# Side-chain swaps at a nanobody interface with pyrophosphatase

The starting design is a nanobody modelled against a largely helical patch of pyrophosphatase. All structures and outcomes described here are computed predictions, and none is an experimental measurement.

Target sequence: MSEIEDGVAAVSDIYARRFEIERDSGWYLAKLTEELGELTAADLKCAGKGRPNGKSAENLKRALADEAADLFAHLLLFCRDREIDLQEAVRDKWLSYLSAAEQAD

Starting nanobody: QVQLVESGGGMVQPGGSLRLSCAASGFDFSKYDMSWVRRAPGKGPEWVSTIGHGGYSINYADSVKGRFTISRDNAKNTLYLQMNSLKPEDTALYYCAAILMSRGEEHWGQGTQVTVSS

Folding the sequences together gives this model.
């Protein structure tokens, strides 16, 4: 996870430096909004196509995976900008339930 | 084949307006962030503005804020730059660029000339 977080940040730095993008707090939220919209569009295409040829269905699934990766990458960037340890937050909020459930058994 | 074709340049007096267009083909325009970059005579490239692929993330160079407006129409595969209150220092060859950050892809047009003089 840390390697992915650092790698995504490095890619974002190259982009911003290359094109002189000012990445203020609003930028991160705007990028998240854009990527969620793209994910939604990709998912609707998968649902609305029916059963196309296997090649077409494969391309749609790859596009959906790409949009999911984009959204995840931008969530990591947002958390980095806001100094949120996302792994710790998920562990504390979600995974703590799993430990409690195992102890109850 | 990826193509970006700028148009709408020309000669205009100071204080005038122009609207630049960049027609895109050969790629999924809606996936790319788009930028305007200009090159004045005898100078290197200067970034002007960037708009995110969804139209929400918009940035301007300080030198053009309040005078220029970037926009895009993903249904028409076209990027725009509305330029108002033009100054002689805005004289340059204006290029559009398509950027896919996650893959390090960038594609450039050939540019459209804007000349602002009395």

Numbering is sequential along each chain and follows no antibody scheme. The binder's CDR3 and framework tryptophans cover target Tyr15 and Phe19, while CDR2 hydrogen-bonds to target Glu34 and Glu35. In CDR1, binder Asp33 pairs with target Lys31, and the binder's own Lys31 pairs with target Glu38 and Glu67. Each trial alters the parent sequence, meaning the best binder so far.

## Around target Tyr15 and Lys31

Trial 1 swaps isoleucine 99 to phenylalanine, where the binder rests on target Tyr15 and Phe19. Predicted binding is essentially unchanged, and the swap is not kept. The ring meets the same partners while binder Glu106 loses contact with Phe19, so the extra bulk seems to add little.

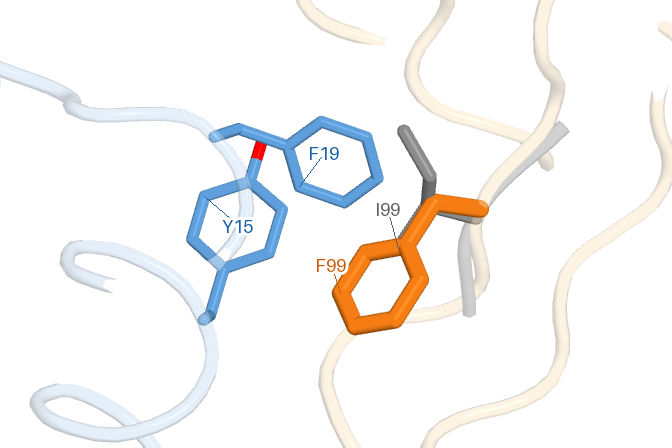
Isoleucine 99 to phenylalanine beside target Tyr15 and Phe19, with the old side chain gray, the new one orange and target residues blue. In every panel, a dashed line is a polar contact in that particular model; the text follows the consensus of the predictions, so the two can differ.

Trial 2 combines aspartate 33 to leucine with histidine 53 to glutamate. The aspartate bonds to target Tyr15 and Lys31; the histidine hydrogen-bonds to target Glu35 and touches Glu38. Predicted binding is weaker, and the variant cannot be placed reliably. Lost polar bonds or an acid facing other acids could be responsible.

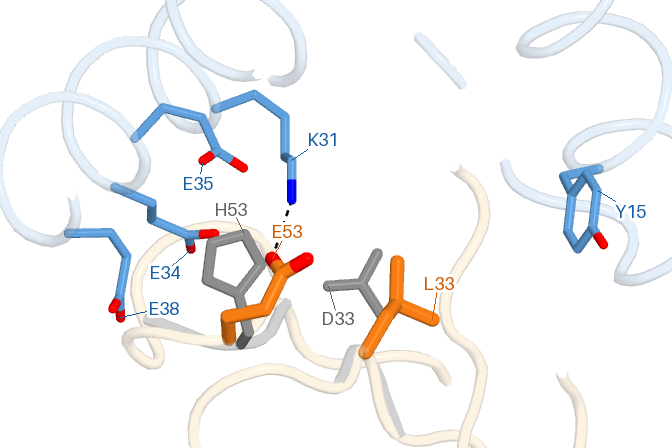
Aspartate 33 to leucine and histidine 53 to glutamate, with target Tyr15, Lys31, Glu35 and Glu38.

Trial 3 changes only aspartate 33 to phenylalanine, again replacing the partner of target Tyr15 and Lys31. Predicted binding is greatly reduced, with no dependable pose. The aspartate's hydrogen bond and salt bridge probably outweigh any repulsion from nearby target Glu34.

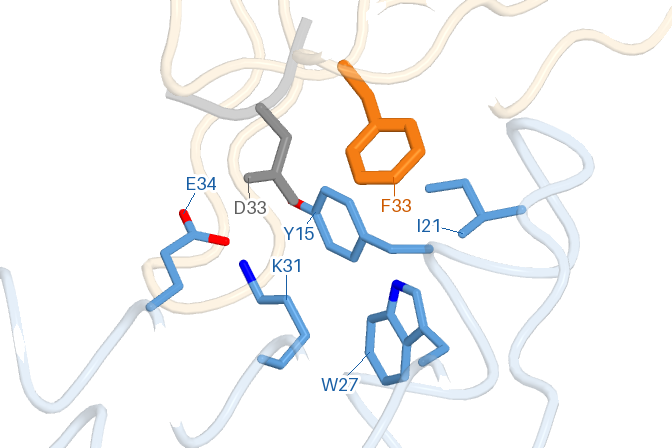
Aspartate 33 to phenylalanine, with target Tyr15, Lys31 and Glu34.

Trial 4 swaps methionine 101 to glutamate, replacing a side chain that lies against target Tyr15. Predicted binding is improved, and Glu101 enters the parent sequence. It keeps that contact and adds a salt bridge to target Lys31 and a hydrogen bond to target His74. These bonds, unavailable to methionine, likely more than offset its closeness to target Glu35.

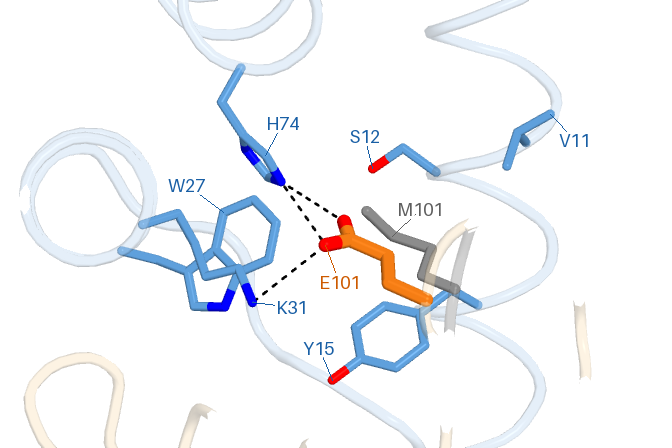
Methionine 101 to glutamate, with target Tyr15, Lys31 and His74.

## CDR2 and its neighbors

Trial 5 pairs threonine 50 to glutamine with asparagine 59 to glycine. The threonine touches target Ile21, and the asparagine hydrogen-bonds to the backbone of target Glu22. Together they are predicted to impair binding. Gln50 adds a hydrogen bond to target Tyr15, but Gly59 makes no lasting contact. Binder Asp33 also loses its packing against Tyr15, and binder Gly55 its bond to target Glu34, suggesting that the new bond does not cover the losses.

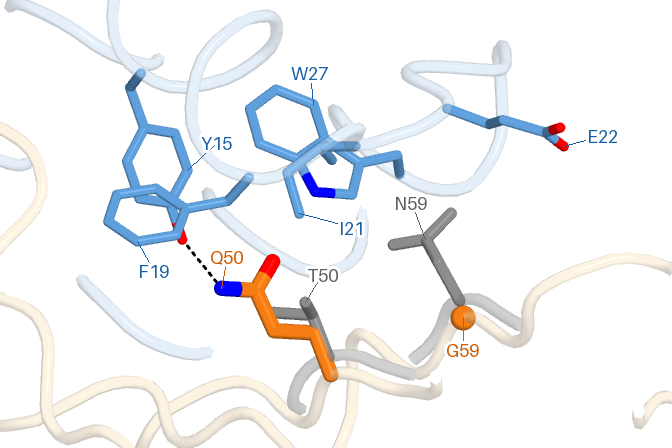
Threonine 50 to glutamine and asparagine 59 to glycine, with target Tyr15, Ile21 and Glu22.

Trial 6 swaps tyrosine 56 to tryptophan and serine 57 to threonine. Both originals hydrogen-bond to target Glu34; the tyrosine also covers target Ala30 and Thr33, and the serine touches target Lys31. Predicted binding is reduced. Trp56 leaves Ala30, Thr57 picks up target Trp27 and Ala30, and the hydrogen bonds persist. The contacts do not clearly explain the decline.

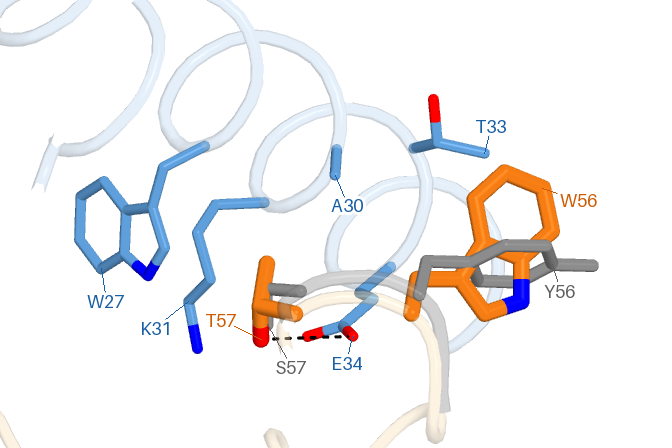
Tyrosine 56 to tryptophan and serine 57 to threonine, with target Trp27, Ala30 and Glu34.

Trial 7 changes serine 35 to leucine and asparagine 59 to lysine. The serine grazes target Phe19, while the asparagine holds the target's Glu22 backbone. The variant has weaker predicted binding. Leu35 meets Phe19 and Lys59 forms a salt bridge with target Asp24, but the Glu22 bond goes, as do binder Trp47's bond to the Phe19 backbone and binder Asp33's packing against target Tyr15. The larger residues may displace their neighbors.

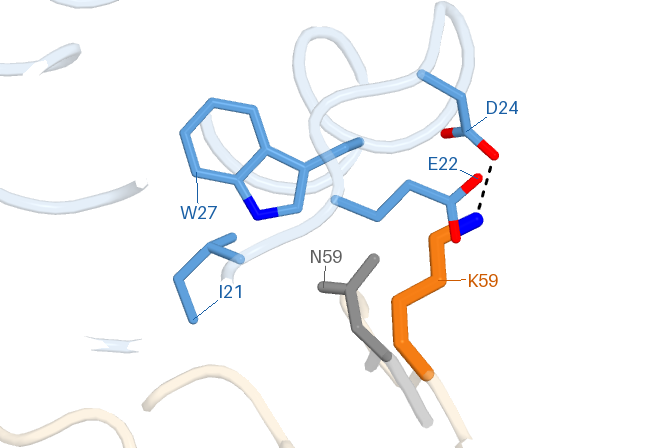
Asparagine 59 to lysine, with target Glu22, Asp24 and Trp27.

Trial 8 swaps glycine 54 to proline, at a point only faintly in contact with target Glu34. Predicted binding is far weaker, and the placement is uncertain. Proline probably forbids a backbone shape that this loop needs.

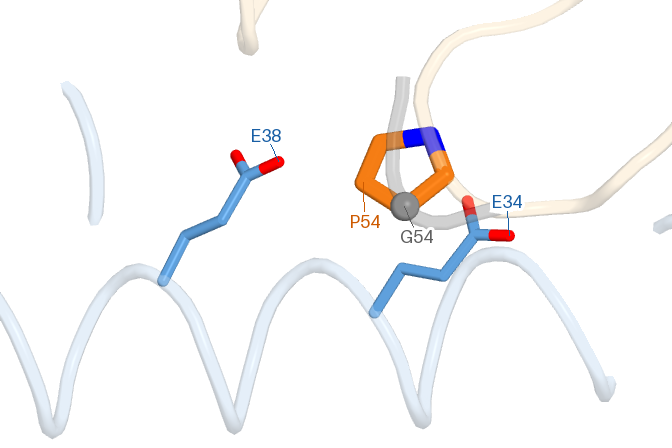
Glycine 54 to proline, with target Glu34 and Glu38.

Trial 9 combines glycine 54 to arginine with tyrosine 56 to asparagine. The glycine skims target Glu34, and the tyrosine lies across target Ala30, Thr33 and Glu34. The pair is predicted to impair binding severely, and no trustworthy pose emerges. Losing glycine's flexibility would fit trial 8, although the missing ring may also matter.

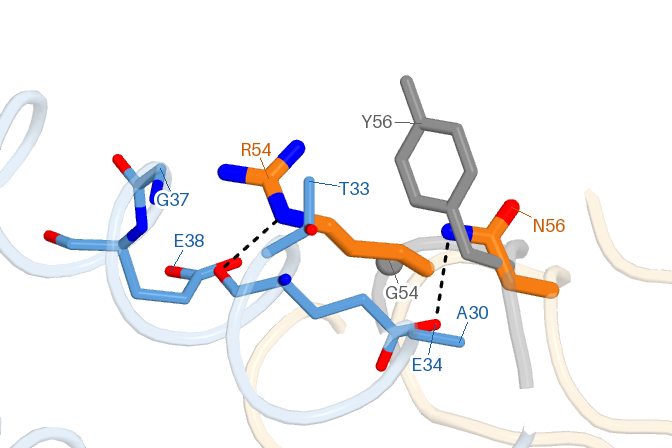
Glycine 54 to arginine and tyrosine 56 to asparagine, with target Thr33, Glu34 and Glu38.

## Across CDR2 and CDR3

Trial 10 swaps asparagine 59 to valine and isoleucine 99 to methionine. The former bonds to the target's Glu22 backbone, and the latter sits on target Tyr15 and Phe19. Predicted binding is stronger, and both swaps join the parent sequence. Val59 brushes target Ile21, Glu22 and Trp27, while Met99 keeps both aromatic partners. A better nonpolar fit is plausible, but neither swap can be credited alone.

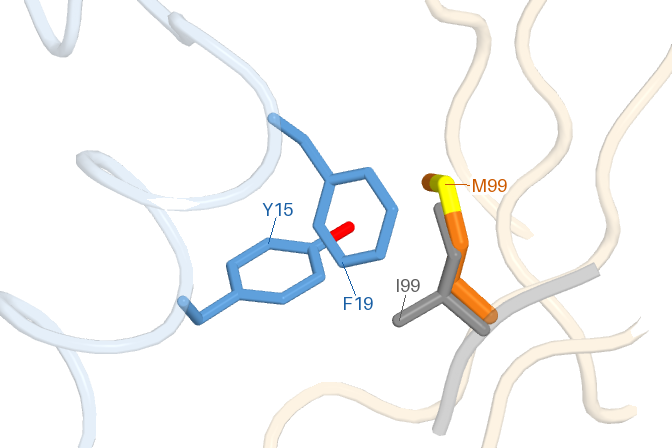
Isoleucine 99 to methionine, with target Tyr15 and Phe19.

Trial 11 changes serine 57 to tryptophan and glutamate 106 to glutamine. The serine touches target Lys31 and bonds to Glu34; the glutamate pairs with target Arg18 and touches Phe19. Predicted binding is sharply reduced, with no reliable placement. Tryptophan may overfill a small polar site, and neutral glutamine cannot form the salt bridge.

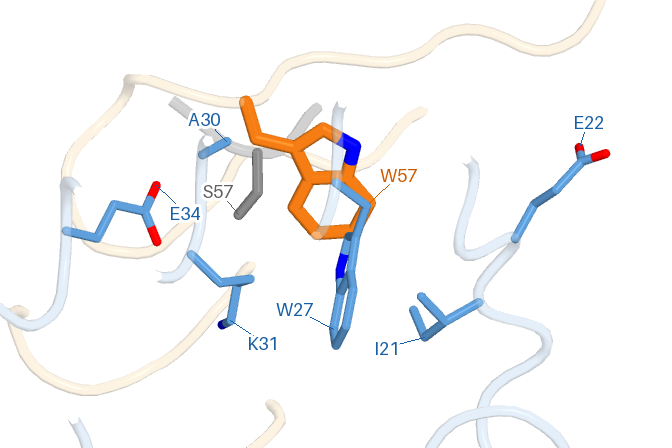
Serine 57 to tryptophan, with target Trp27, Lys31 and Glu34.

Trial 12 pairs glycine 52 to tyrosine with tyrosine 56 to glutamine. The glycine just reaches target Glu34, and the tyrosine contacts target Thr33 and Glu34. Predicted binding is much weaker, and the pose is unresolved. Crowding at position 52, loss of the ring at 56, or both could be the cause.

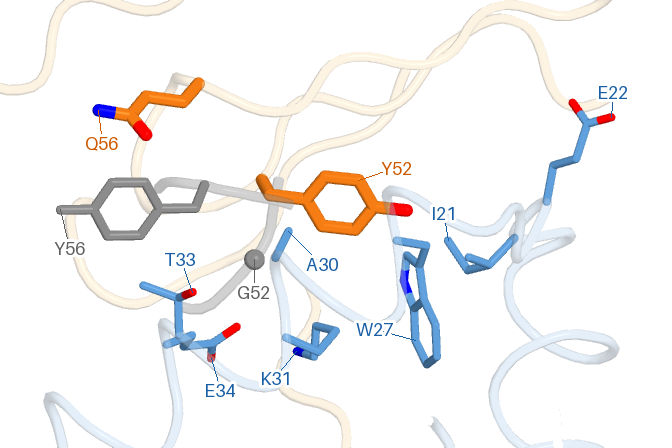
Glycine 52 to tyrosine and tyrosine 56 to glutamine, with target Lys31, Thr33 and Glu34.

## CDR3 against target Tyr15, Arg18 and Phe19

Trial 13 swaps methionine 99 to glutamine, over target Tyr15 and Phe19. This is predicted to impair binding greatly, and the variant has no credible pose. Since isoleucine, phenylalanine and methionine are all accommodated, the likely problem is a polar amide in a hydrophobic site.

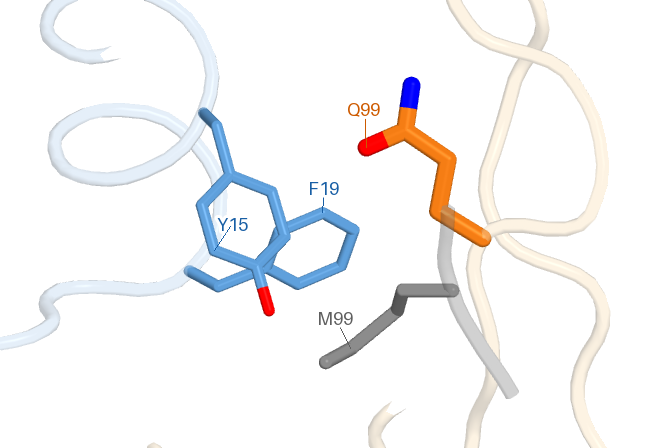
Methionine 99 to glutamine, overlaid on the parent's pose, with target Tyr15 and Phe19.

Trial 14 combines methionine 99 to phenylalanine with glutamate 101 to leucine. The methionine covers target Tyr15 and Phe19, and the glutamate engages target Tyr15, Lys31 and His74. Predicted binding is far weaker, without a dependable pose. Phenylalanine was tolerated in trial 1, which casts suspicion on the loss of Glu101's polar bonds, though the parent sequence has since changed.

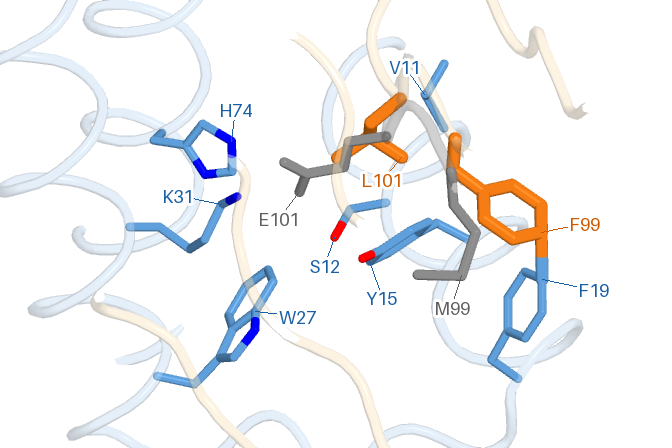
Methionine 99 to phenylalanine and glutamate 101 to leucine, with target Tyr15, Phe19, Lys31 and His74.

Trial 15 swaps leucine 100 to lysine, where the binder grazes target Tyr15. Predicted binding is about the same, so the parent sequence stands. The lysine is equally peripheral, and added contacts from binder Trp47, Val59 and Trp108 bring no evident benefit.

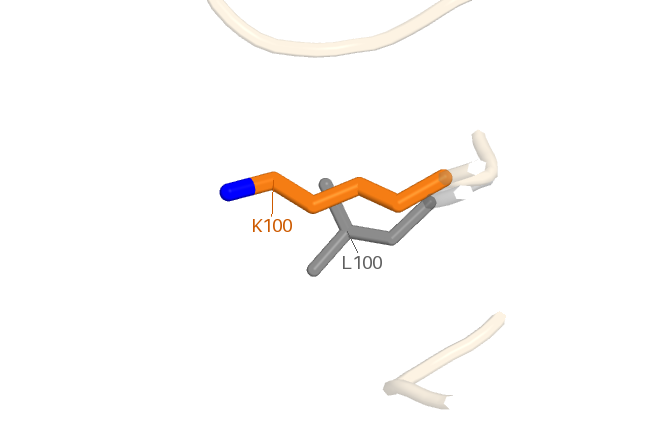
Leucine 100 to lysine, with no target residue near enough to draw.

Trial 16 pairs leucine 100 to lysine with glutamate 106 to aspartate. The leucine skims target Tyr15, while the glutamate meets target Arg18 and Phe19. Predicted binding is improved, and both swaps are kept. Asp106 retains the salt bridge and lies against both target residues, and Lys100 makes a backbone hydrogen bond with Arg18. Binder Trp47 and Val59 gain contacts, although binder Lys31 loses target Glu67. As lysine alone made little difference, the shorter acid probably draws the loop closer, by itself or with the lysine's help.

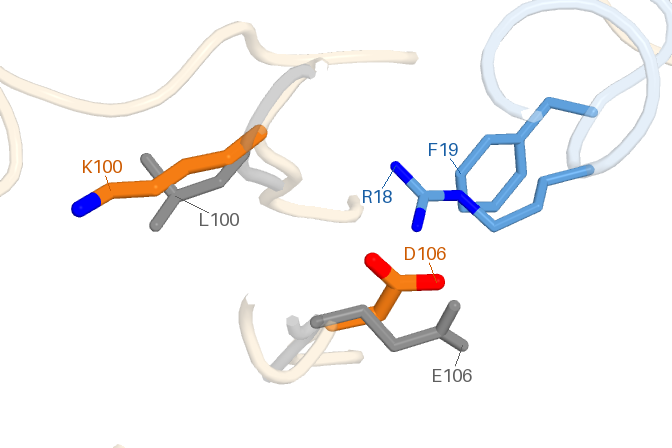
Leucine 100 to lysine and glutamate 106 to aspartate, with target Arg18 and Phe19.

Trial 17 changes glycine 55 to alanine and glutamate 101 to aspartate. The glycine's backbone bonds to target Glu34, and the glutamate reaches target Tyr15, Trp27, Lys31 and His74. Predicted binding is greatly reduced. Ala55 loses the Glu34 bond, though binder His53 gains one, and Asp101 keeps only Tyr15. Binder Lys100 also releases target Arg18. Aspartate seems too short here, but alanine may share the blame.

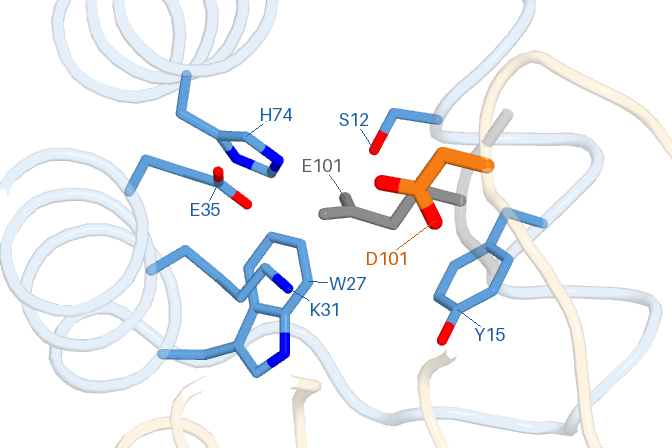
Glutamate 101 to aspartate, with target Tyr15, Trp27, Lys31 and His74.

## The whole interface

The best design comes from trial 16 and differs from the start by Val59, Met99, Lys100, Glu101 and Asp106. Its predicted binding is far stronger than the starting design's, and its interface is modelled with moderate confidence.

Final nanobody: QVQLVESGGGMVQPGGSLRLSCAASGFDFSKYDMSWVRRAPGKGPEWVSTIGHGGYSIVYADSVKGRFTISRDNAKNTLYLQMNSLKPEDTALYYCAAMKESRGEDHWGQGTQVTVSS

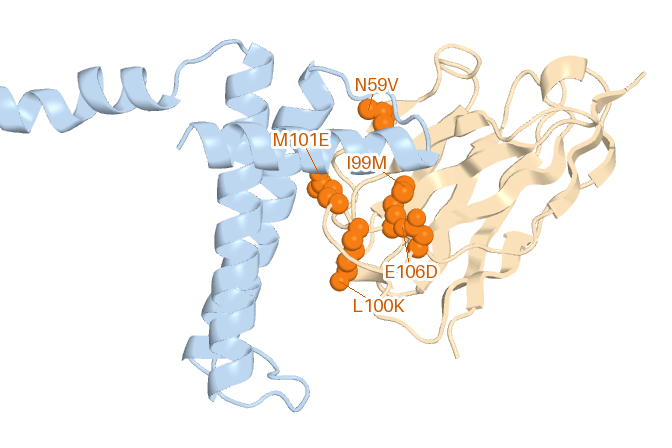
The final complex, with the target pale blue, the binder pale orange and changed side chains as orange spheres.

The predictions favor hydrophobic cover for target Tyr15 and Phe19, supplied by binder Met99 with Trp47 and Trp108 alongside. Around it they favor acids of suitable reach: binder Asp33 and Glu101 for target Lys31, and binder Asp106 for target Arg18. Val59 and Lys100 are supported only as members of their pairs. Target Glu34 appears best served by a compact CDR2 that keeps its glycines, Tyr56 and a small hydrogen-bond donor at 57.

The predictions disfavor a polar residue at binder position 99, proline at 54 and a bulky hydrophobe at 33. Paired swaps also caution against large rings at 52 or 57 and against shortening or neutralizing Glu101. A new contact is not enough on its own, particularly when established hydrogen bonds are lost nearby.